Q: The target is an HPt domain-containing protein from a Chitinophagaceae bacterium: MSYNFNPRIDRDFIISMYEEDYPYIAEVFSTTYNQLEPELQLLKQTYFKNDLEATRRLVHKLKPAYGFVGLKEIEALCQDFENRCQTATTTSDLSASFHALMPALEEGCDIIKQEIEKLTAYKP

The starting nanobody, numbered sequentially along its chain, is: QVQLQESGGGLVQAGGSLRLSCAASGRTSSIKFMGWFRQAPGKEREFVAAIHWKSGYSYDADSVKGRFAISRDNAKNTVYLQMNSLKPEDTAVYYCAASDKPFRNLFGLEYAYWGQGTQVTVSS

Predicted starting complex, target first:
Amino acid sequence: MSYNFNPRIDRDFIISMYEEDYPYIAEVFSTTYNQLEPELQLLKQTYFKNDLEATRRLVHKLKPAYGFVGLKEIEALCQDFENRCQTATTTSDLSASFHALMPALEEGCDIIKQEIEKLTAYKP
Amino acid sequence: QVQLQESGGGLVQAGGSLRLSCAASGRTSSIKFMGWFRQAPGKEREFVAAIHWKSGYSYDADSVKGRFAISRDNAKNTVYLQMNSLKPEDTAVYYCAASDKPFRNLFGLEYAYWGQGTQVTVSS
């Protein structure tokens, strides 16, 4: 029986990256989770301080973190937000995009956390 | 042992393009990631771009987004860095690196193997 990832996670991508080394996959997910939590808090602070360039740089940095764990829809939302930053003059131009992005990023962290628990409990 | 040899550096005017190549030899089956770093005189070495060898998943530093593209040719054990819209601040020695270890942080991989470097000079 193969391991069943959360359906939001791109299984084929995970296997192409890490094969079926589930202890290693658990390590990747744990490392990613621990680095994302403080970065999301900084992103909120930076956005609400109206620092558009720092906000964009943070989202650029977060994008591959979600990619490494196969959350491709969230990675794509990061890319879309980053693209919108290039034509924005203030953070208010981005209000709809940010308020869609931020909950998706937080949900992604919850998905990663739950997956770590499943990976840690998995006995092949 | 993995050996890395860069080529393609040189002098180019601002706005111009260069393509760097890095050929890997030796125990190349152990390679997980290949990447490019750069170091300007008196500055710390900085990450430019990396690619996962098997899957082709890639990511880059904010400073080169939209201008540089990393790619690979697995049959030739070669990674490329296409550099477009070059600026004087891109002037540096560019190093190829390879890692046989997993992701350790958002942009940090432990790279065990390094090339000798190739000089890129962008004149105004």
């Amino acid at each position: 029986m193969s391991y069943n990832f959360n359906p939001r996670i791109d299984r084929d991508f995970i296997i192409s990256m890490y094969e079926e080394d589930y202890p290693y996959i658990a390590e990747v997910f744990s490392t990613t989770y621990n680095q994302l939590e403080p970065e999301l808090q900084l992103l909120k602070q930076t956005y609400f301080k109206n620092d558009l360039e720092a906000t964009r740089r943070l989202v650029h940095k977060l994008k591959p973190a979600y990619g490494f764990v196969g959350l491709k829809e969230i990675e794509a939302l990061c890319q879309d937000f980053e693209n919108r930053c290039q034509t924005a003059t203030t953070t208010s131009d981005l209000s709809a995009s940010f308020h869609a992005l931020m909950p998706a990023l937080e949900e992604g962290c919850d998905i990663i956390k739950q997956e770590i628990e499943k990976l840690t409990a998995y006995k092949p | 042992q993995v050996q890395l040899q860069e080529s393609g550096g040189g002098l180019v005017q601002a706005g111009g393009s260069l393509r760097l190549s890095c050929a890997a030899s030796g125990r190349t089956s152990s390679i997980k990631f290949m990447g490019w770093f750069r170091q300007a005189p008196g500055k710390e070495r900085e990450f430019v771009a990396a690619i996962h060898w098997k899957s082709g998943y890639s990511y880059d530093a904010d400073s080169v987004k939209g201008r540089f593209a990393i790619s690979r040719d697995n049959a030739k054990n070669t990674v490329y860095l296409q550099m477009n819209s070059l600026k004087p601040e891109d002037t540096a020695v560019y190093y190829c690196a390879a890692s046989d270890k997993p992701f350790r942080n958002l942009f940090g991989l432990e790279y065990a193997y390094w090339g000798q470097g190739t000089q890129v000079t962008v004149s105004s």

A: Every structure and binding outcome here is computed rather than measured.

Q: After K101R+L106P, does the binder bind more or less avidly?

A: More avidly, the predictions suggest, so this becomes the baseline. In CDR3, leucine 106 meets only target A65, whereas proline also covers P64 and F68, its compact ring plausibly suiting that nonpolar patch. Position 101 goes from no steady contact to grazing target Y24. Neither mutation can be credited alone.

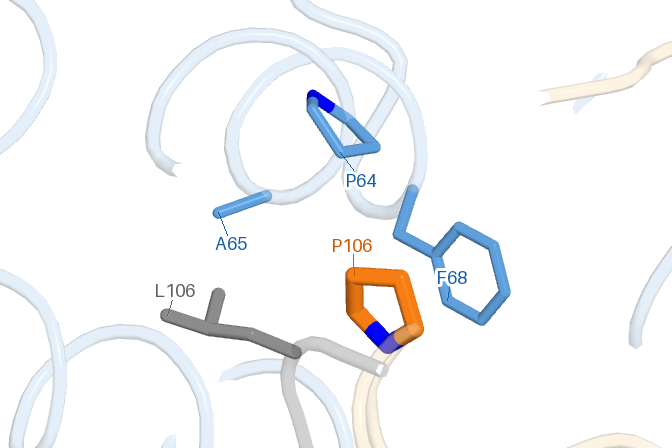
L106P near target P64, A65 and F68, with the old binder overlaid on the new pose: old side chain gray, new orange, target blue. The close-ups each come from a single predicted structure, whose polar contacts are dashed; only those that persist from model to model count as bonds in the text.

Q: If we swap in K54S+F107W, does it hold on any differently?

A: It is predicted to hold better, and both mutations carry forward. CDR3's F107 lies against target K61 and P64; tryptophan contacts Q35, K61 and A65 and hydrogen-bonds to K61's backbone. Either residue at CDR2 position 54 only brushes target S16.

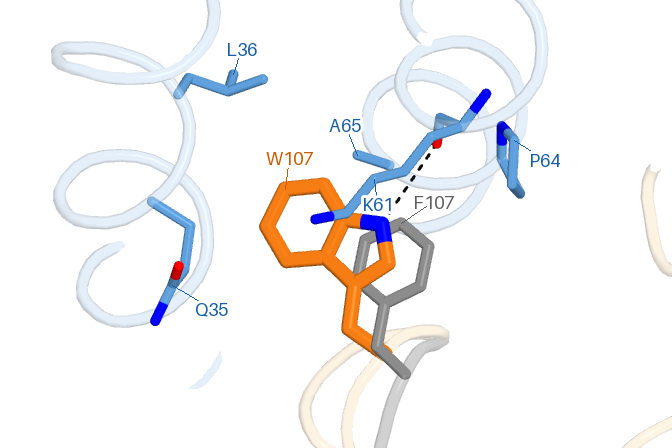
F107W beside target Q35, K61, P64 and A65.

Q: I only have budget for better binders. Does F33I+H52T qualify?

A: No, predicted binding falls sharply. CDR1's F33 rests on target M17 and F68, while isoleucine scarcely reaches F68. In CDR2, threonine keeps histidine's contact with target M17 but loses S16. The smaller side chains probably leave this surface underfilled.

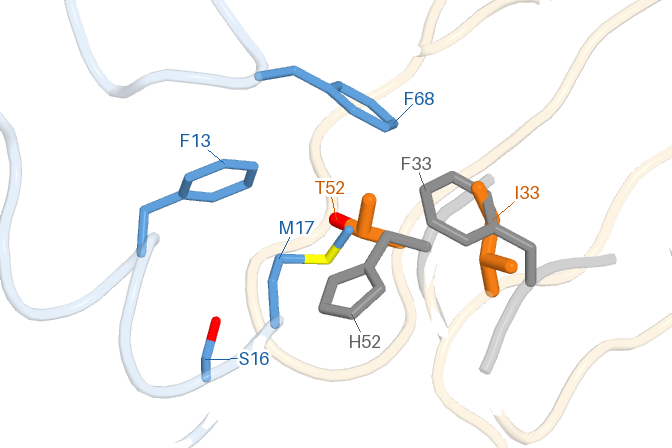
F33I+H52T beside target S16, M17 and F68.

Q: Is binding stronger or weaker after R104K+P106S?

A: Much weaker, as modelled. At CDR3 position 104, lysine preserves the packing on target Y24 and the salt bridge to E27. Serine 106 loses target A65, and binder F103 and W107 lose hydrogen bonds, perhaps because the loop needs proline's rigidity.

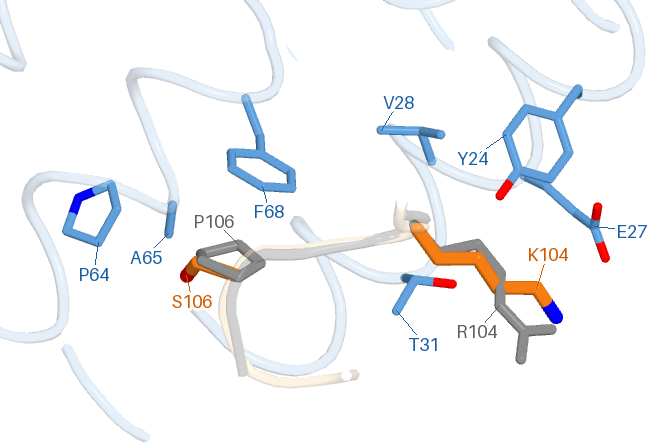
R104K+P106S near target Y24, E27, P64 and A65.

Q: Does R104H+P106S change its grip?

A: Yes, the predicted grip is far weaker. Histidine gives up arginine's salt bridge to target E27, and serine only skims F68 where proline covers the target's P64, A65 and F68.

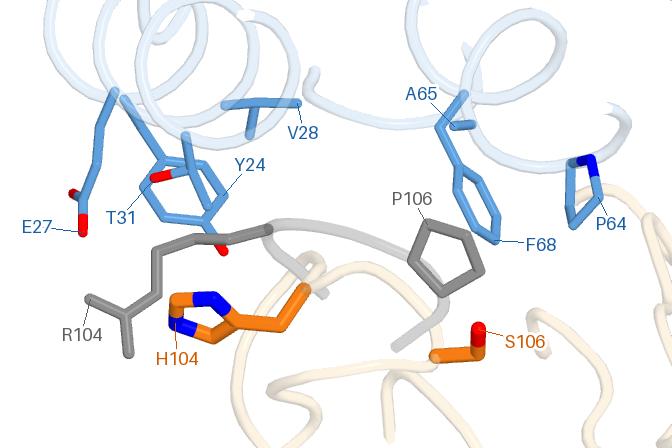
R104H+P106S near target Y24, E27 and F68.

Q: Does S58A+F103P make the cut?

A: It does; computed binding rises, making this the baseline. CDR2 position 58 has no steady contact either way. In CDR3, position 103 trades a backbone hydrogen bond to target Y18 for packing on F68, while binder R101 gains a salt bridge to target D21. Proline may reshape the loop favorably, though its effect is not isolated.

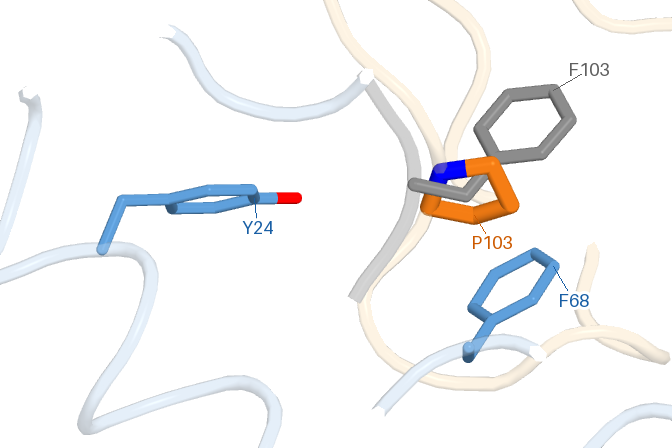
F103P with target Y24 and F68.

Q: After K32R+S54N, is binding tighter or looser?

A: Apparently neither in the prediction, so the baseline stays. CDR1's K32 forms a salt bridge with target E19, which arginine hardly reaches, and position 54 loses its faint touch on target S16. These contacts may be dispensable.

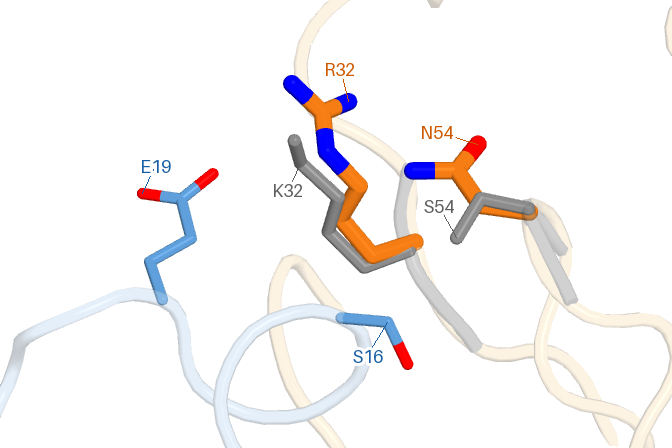
K32R+S54N beside target S16 and E19.

Q: Would H52T+R101W hold on differently?

A: Yes, it is expected to hold far less well. Threonine loses histidine's packing and hydrogen bond with target S16. Tryptophan spreads over target Y18, D21 and Y24 but cannot pair charges with D21 as arginine does.

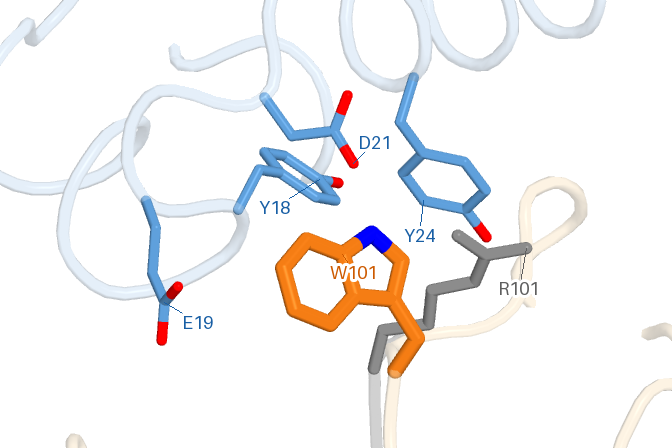
R101W among target Y18, D21 and Y24.

Q: Is R101Y+R104I worth the budget?

A: No, predicted binding drops. Tyrosine replaces the salt bridge to target D21 with a hydrogen bond. Isoleucine adds packing on target V28 but loses the bridge to E27. This acidic stretch seems to prefer positive partners.

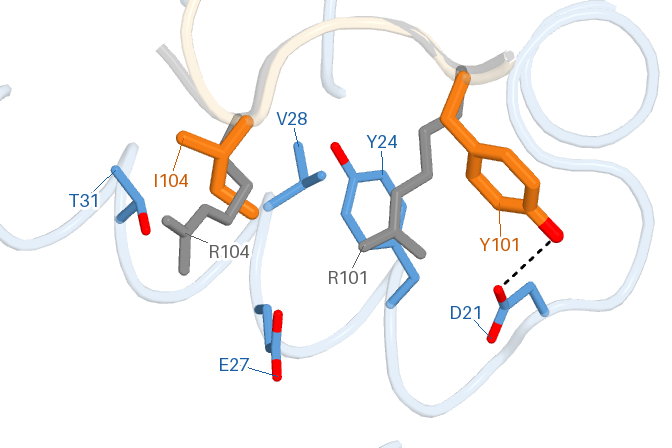
R101Y+R104I along target D21, Y24, E27 and V28.

Q: Does Y57G+R104Y bind more or less avidly?

A: Far less avidly, by prediction. CDR2's Y57 nestles against target F13, F68 and E75 and hydrogen-bonds to E75; glycine keeps none of this. Tyrosine 104 leaves target Y24 and E27 for T31, T32, Q35 and L36, and the binder's pose shifts.

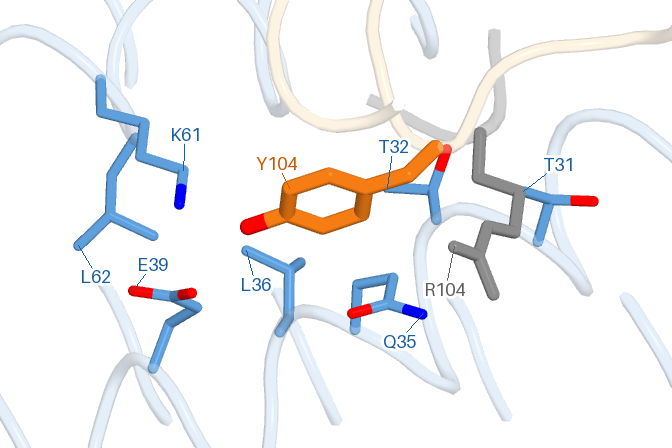
R104Y near target T31, T32, Q35 and L36, with the old binder overlaid on the new pose.

Q: If we swap in F33W+N105D, does the hold change?

A: Not really; it is modelled as about equal and is not kept. Tryptophan covers target M17 and F68 as phenylalanine does, suggesting either aromatic serves. CDR3 position 105 remains only lightly in touch with the target.

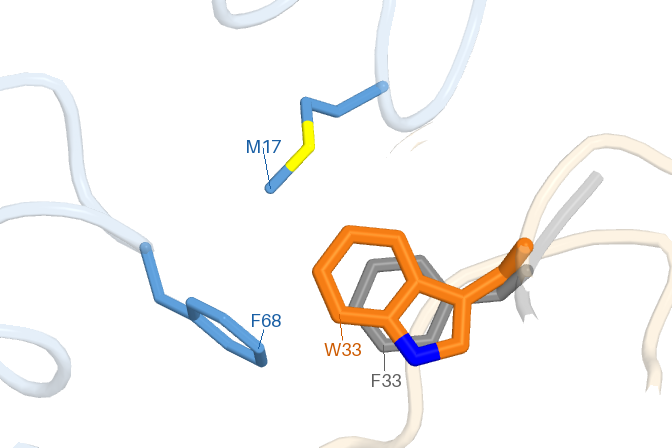
F33W beside target M17 and F68.

Q: Does Y59F+P106G qualify as an improvement?

A: No, computed binding falls steeply. In CDR2, phenylalanine retains tyrosine's packing on target P64 and F68. Glycine 106 largely abandons that patch, and binder P102 and P103 also lose target F68, consistent with a loosened loop.

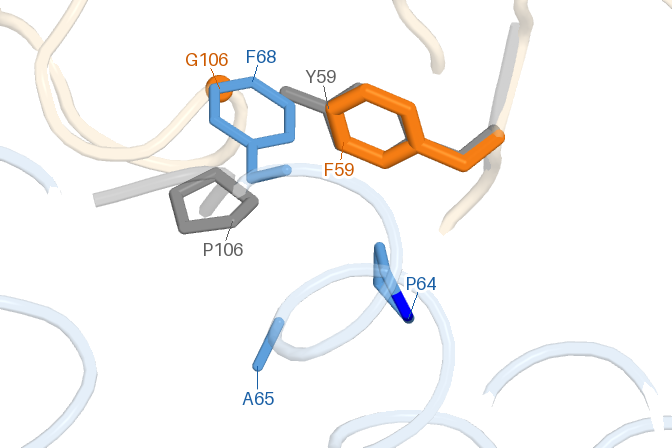
Y59F+P106G around target P64, A65 and F68.

Q: After R101K+W107F, is binding stronger or weaker?

A: Predicted binding looks unchanged, and the baseline stands. Lysine keeps arginine's contacts with target D21 and Y24. Phenylalanine still meets target K61 and P64, without the hydrogen bond. Both restore starting residues, so arginine and tryptophan seem unnecessary in this background.

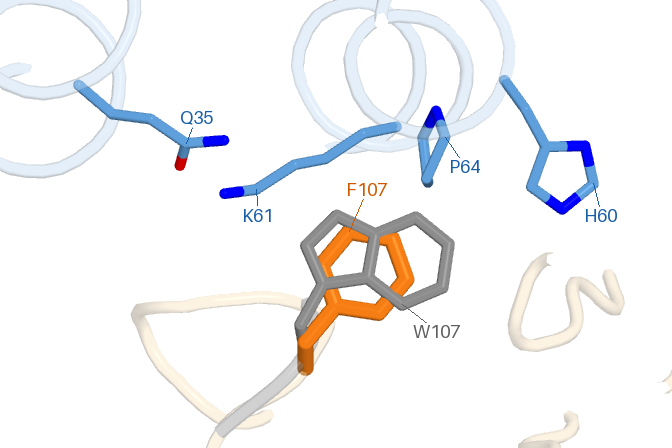
W107F beside target K61 and P64.

Q: Does R104G+P106T alter the hold?

A: Yes, the modelled hold is much poorer. Glycine forfeits arginine's packing and salt bridge to target E27. Threonine leaves target P64 and F68, and its new backbone hydrogen bond to Q35 apparently cannot compensate.

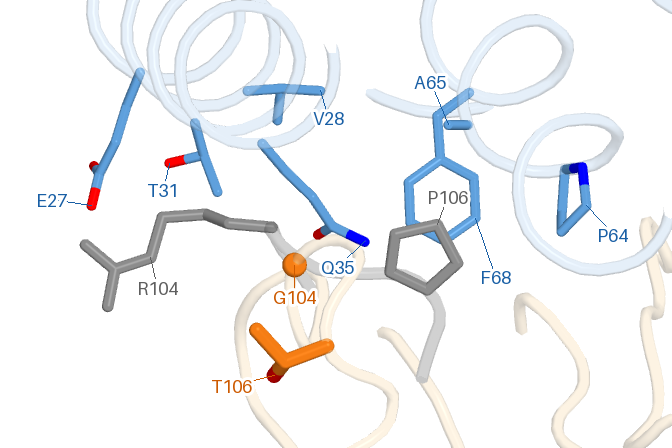
R104G+P106T near target E27, Q35, P64 and F68.

Q: Should my budget stretch to K32N+Y57D?

A: No, expected binding is far lower. Asparagine loses the salt bridge to target E19. Aspartate merely grazes target F13, losing tyrosine's packing and bond to E75. Since an earlier candidate tolerates losing the E19 bridge, Y57D is the likelier cause.

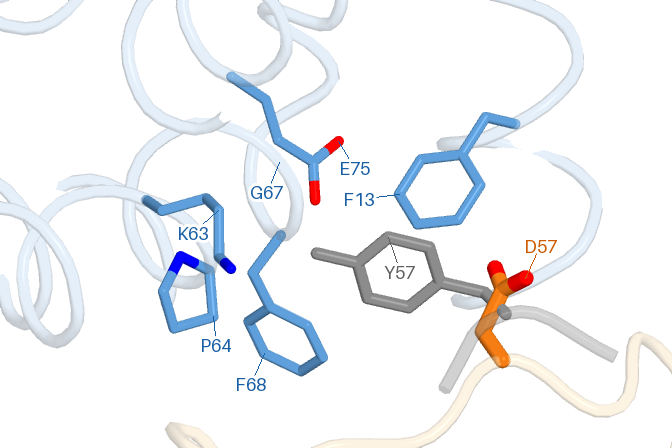
Y57D beside target F13, F68 and E75.

Q: Is Y57W+P106Y more or less avid?

A: Less avid, the predictions say. Tryptophan keeps the bond to target E75 and adds M17, P64 and G67. Tyrosine 106 adds target A65 and a hydrogen bond to K61's backbone. These richer contacts do not explain the decline; losing proline's constraint might.

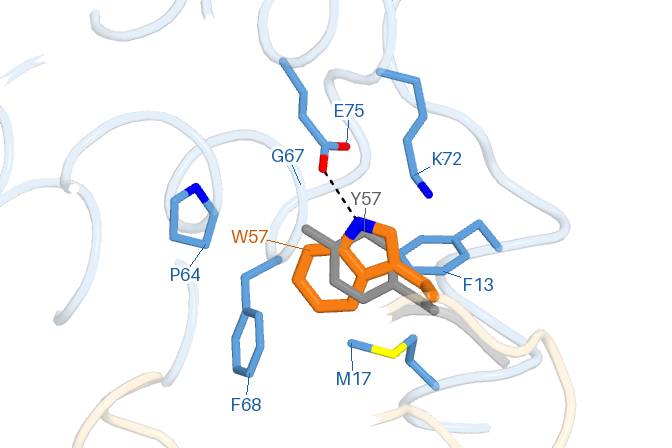
Y57W among target F13, M17, F68 and E75.

Q: With Y59S+P106R, does it hold on any differently?

A: It is predicted to hold far worse. Binder Y59 and P106 both sit on target P64 and F68, which plausibly suit neither a small polar residue nor a charged one. This candidate cannot be placed reliably, so its contacts are unknown.

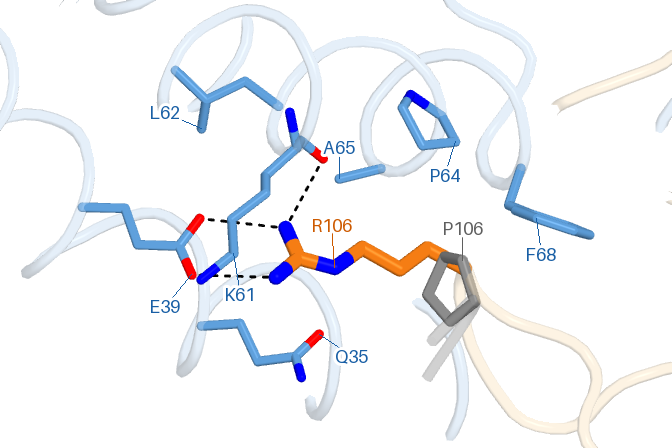
P106R with target K61, P64, A65 and F68.

Q: Which design comes out best overall?

A: The one carrying K54S+S58A+K101R+F103P+L106P+F107W, with a confidently modelled interface and far better predicted binding than the start: QVQLQESGGGLVQAGGSLRLSCAASGRTSSIKFMGWFRQAPGKEREFVAAIHWSSGYAYDADSVKGRFAISRDNAKNTVYLQMNSLKPEDTAVYYCAASDRPPRNPWGLEYAYWGQGTQVTVSS

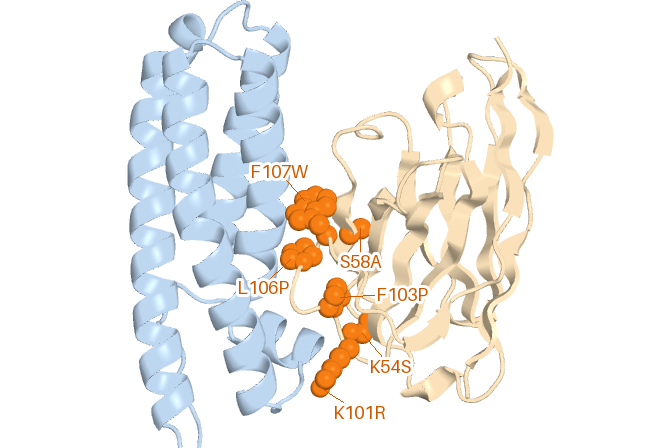
The final complex, with the target pale blue, the binder pale orange and side chains that differ from the start as orange spheres.

Q: What does this target want from a binder?

A: The predictions favor rings over the target's nonpolar M17, P64 and F68: aromatics at binder positions 33, 57 and 59, and prolines at 102, 103 and 106. Binder Y57 also bonds to target E75, and binder H52 to the backbone of target S16. Either phenylalanine or tryptophan appears to suit binder position 107.

They also favor positive charges at binder 101 and 104, facing target D21 and E27. Framework residues D60, D62 and K65 engage the target around R56, H60 and E82, though no candidate tests them.

They argue against shrinking binder F33, H52 or Y57, removing those CDR3 charges, or replacing P106, with the caution that every mutation comes paired with another. Extra contacts alone do not ensure better predicted binding.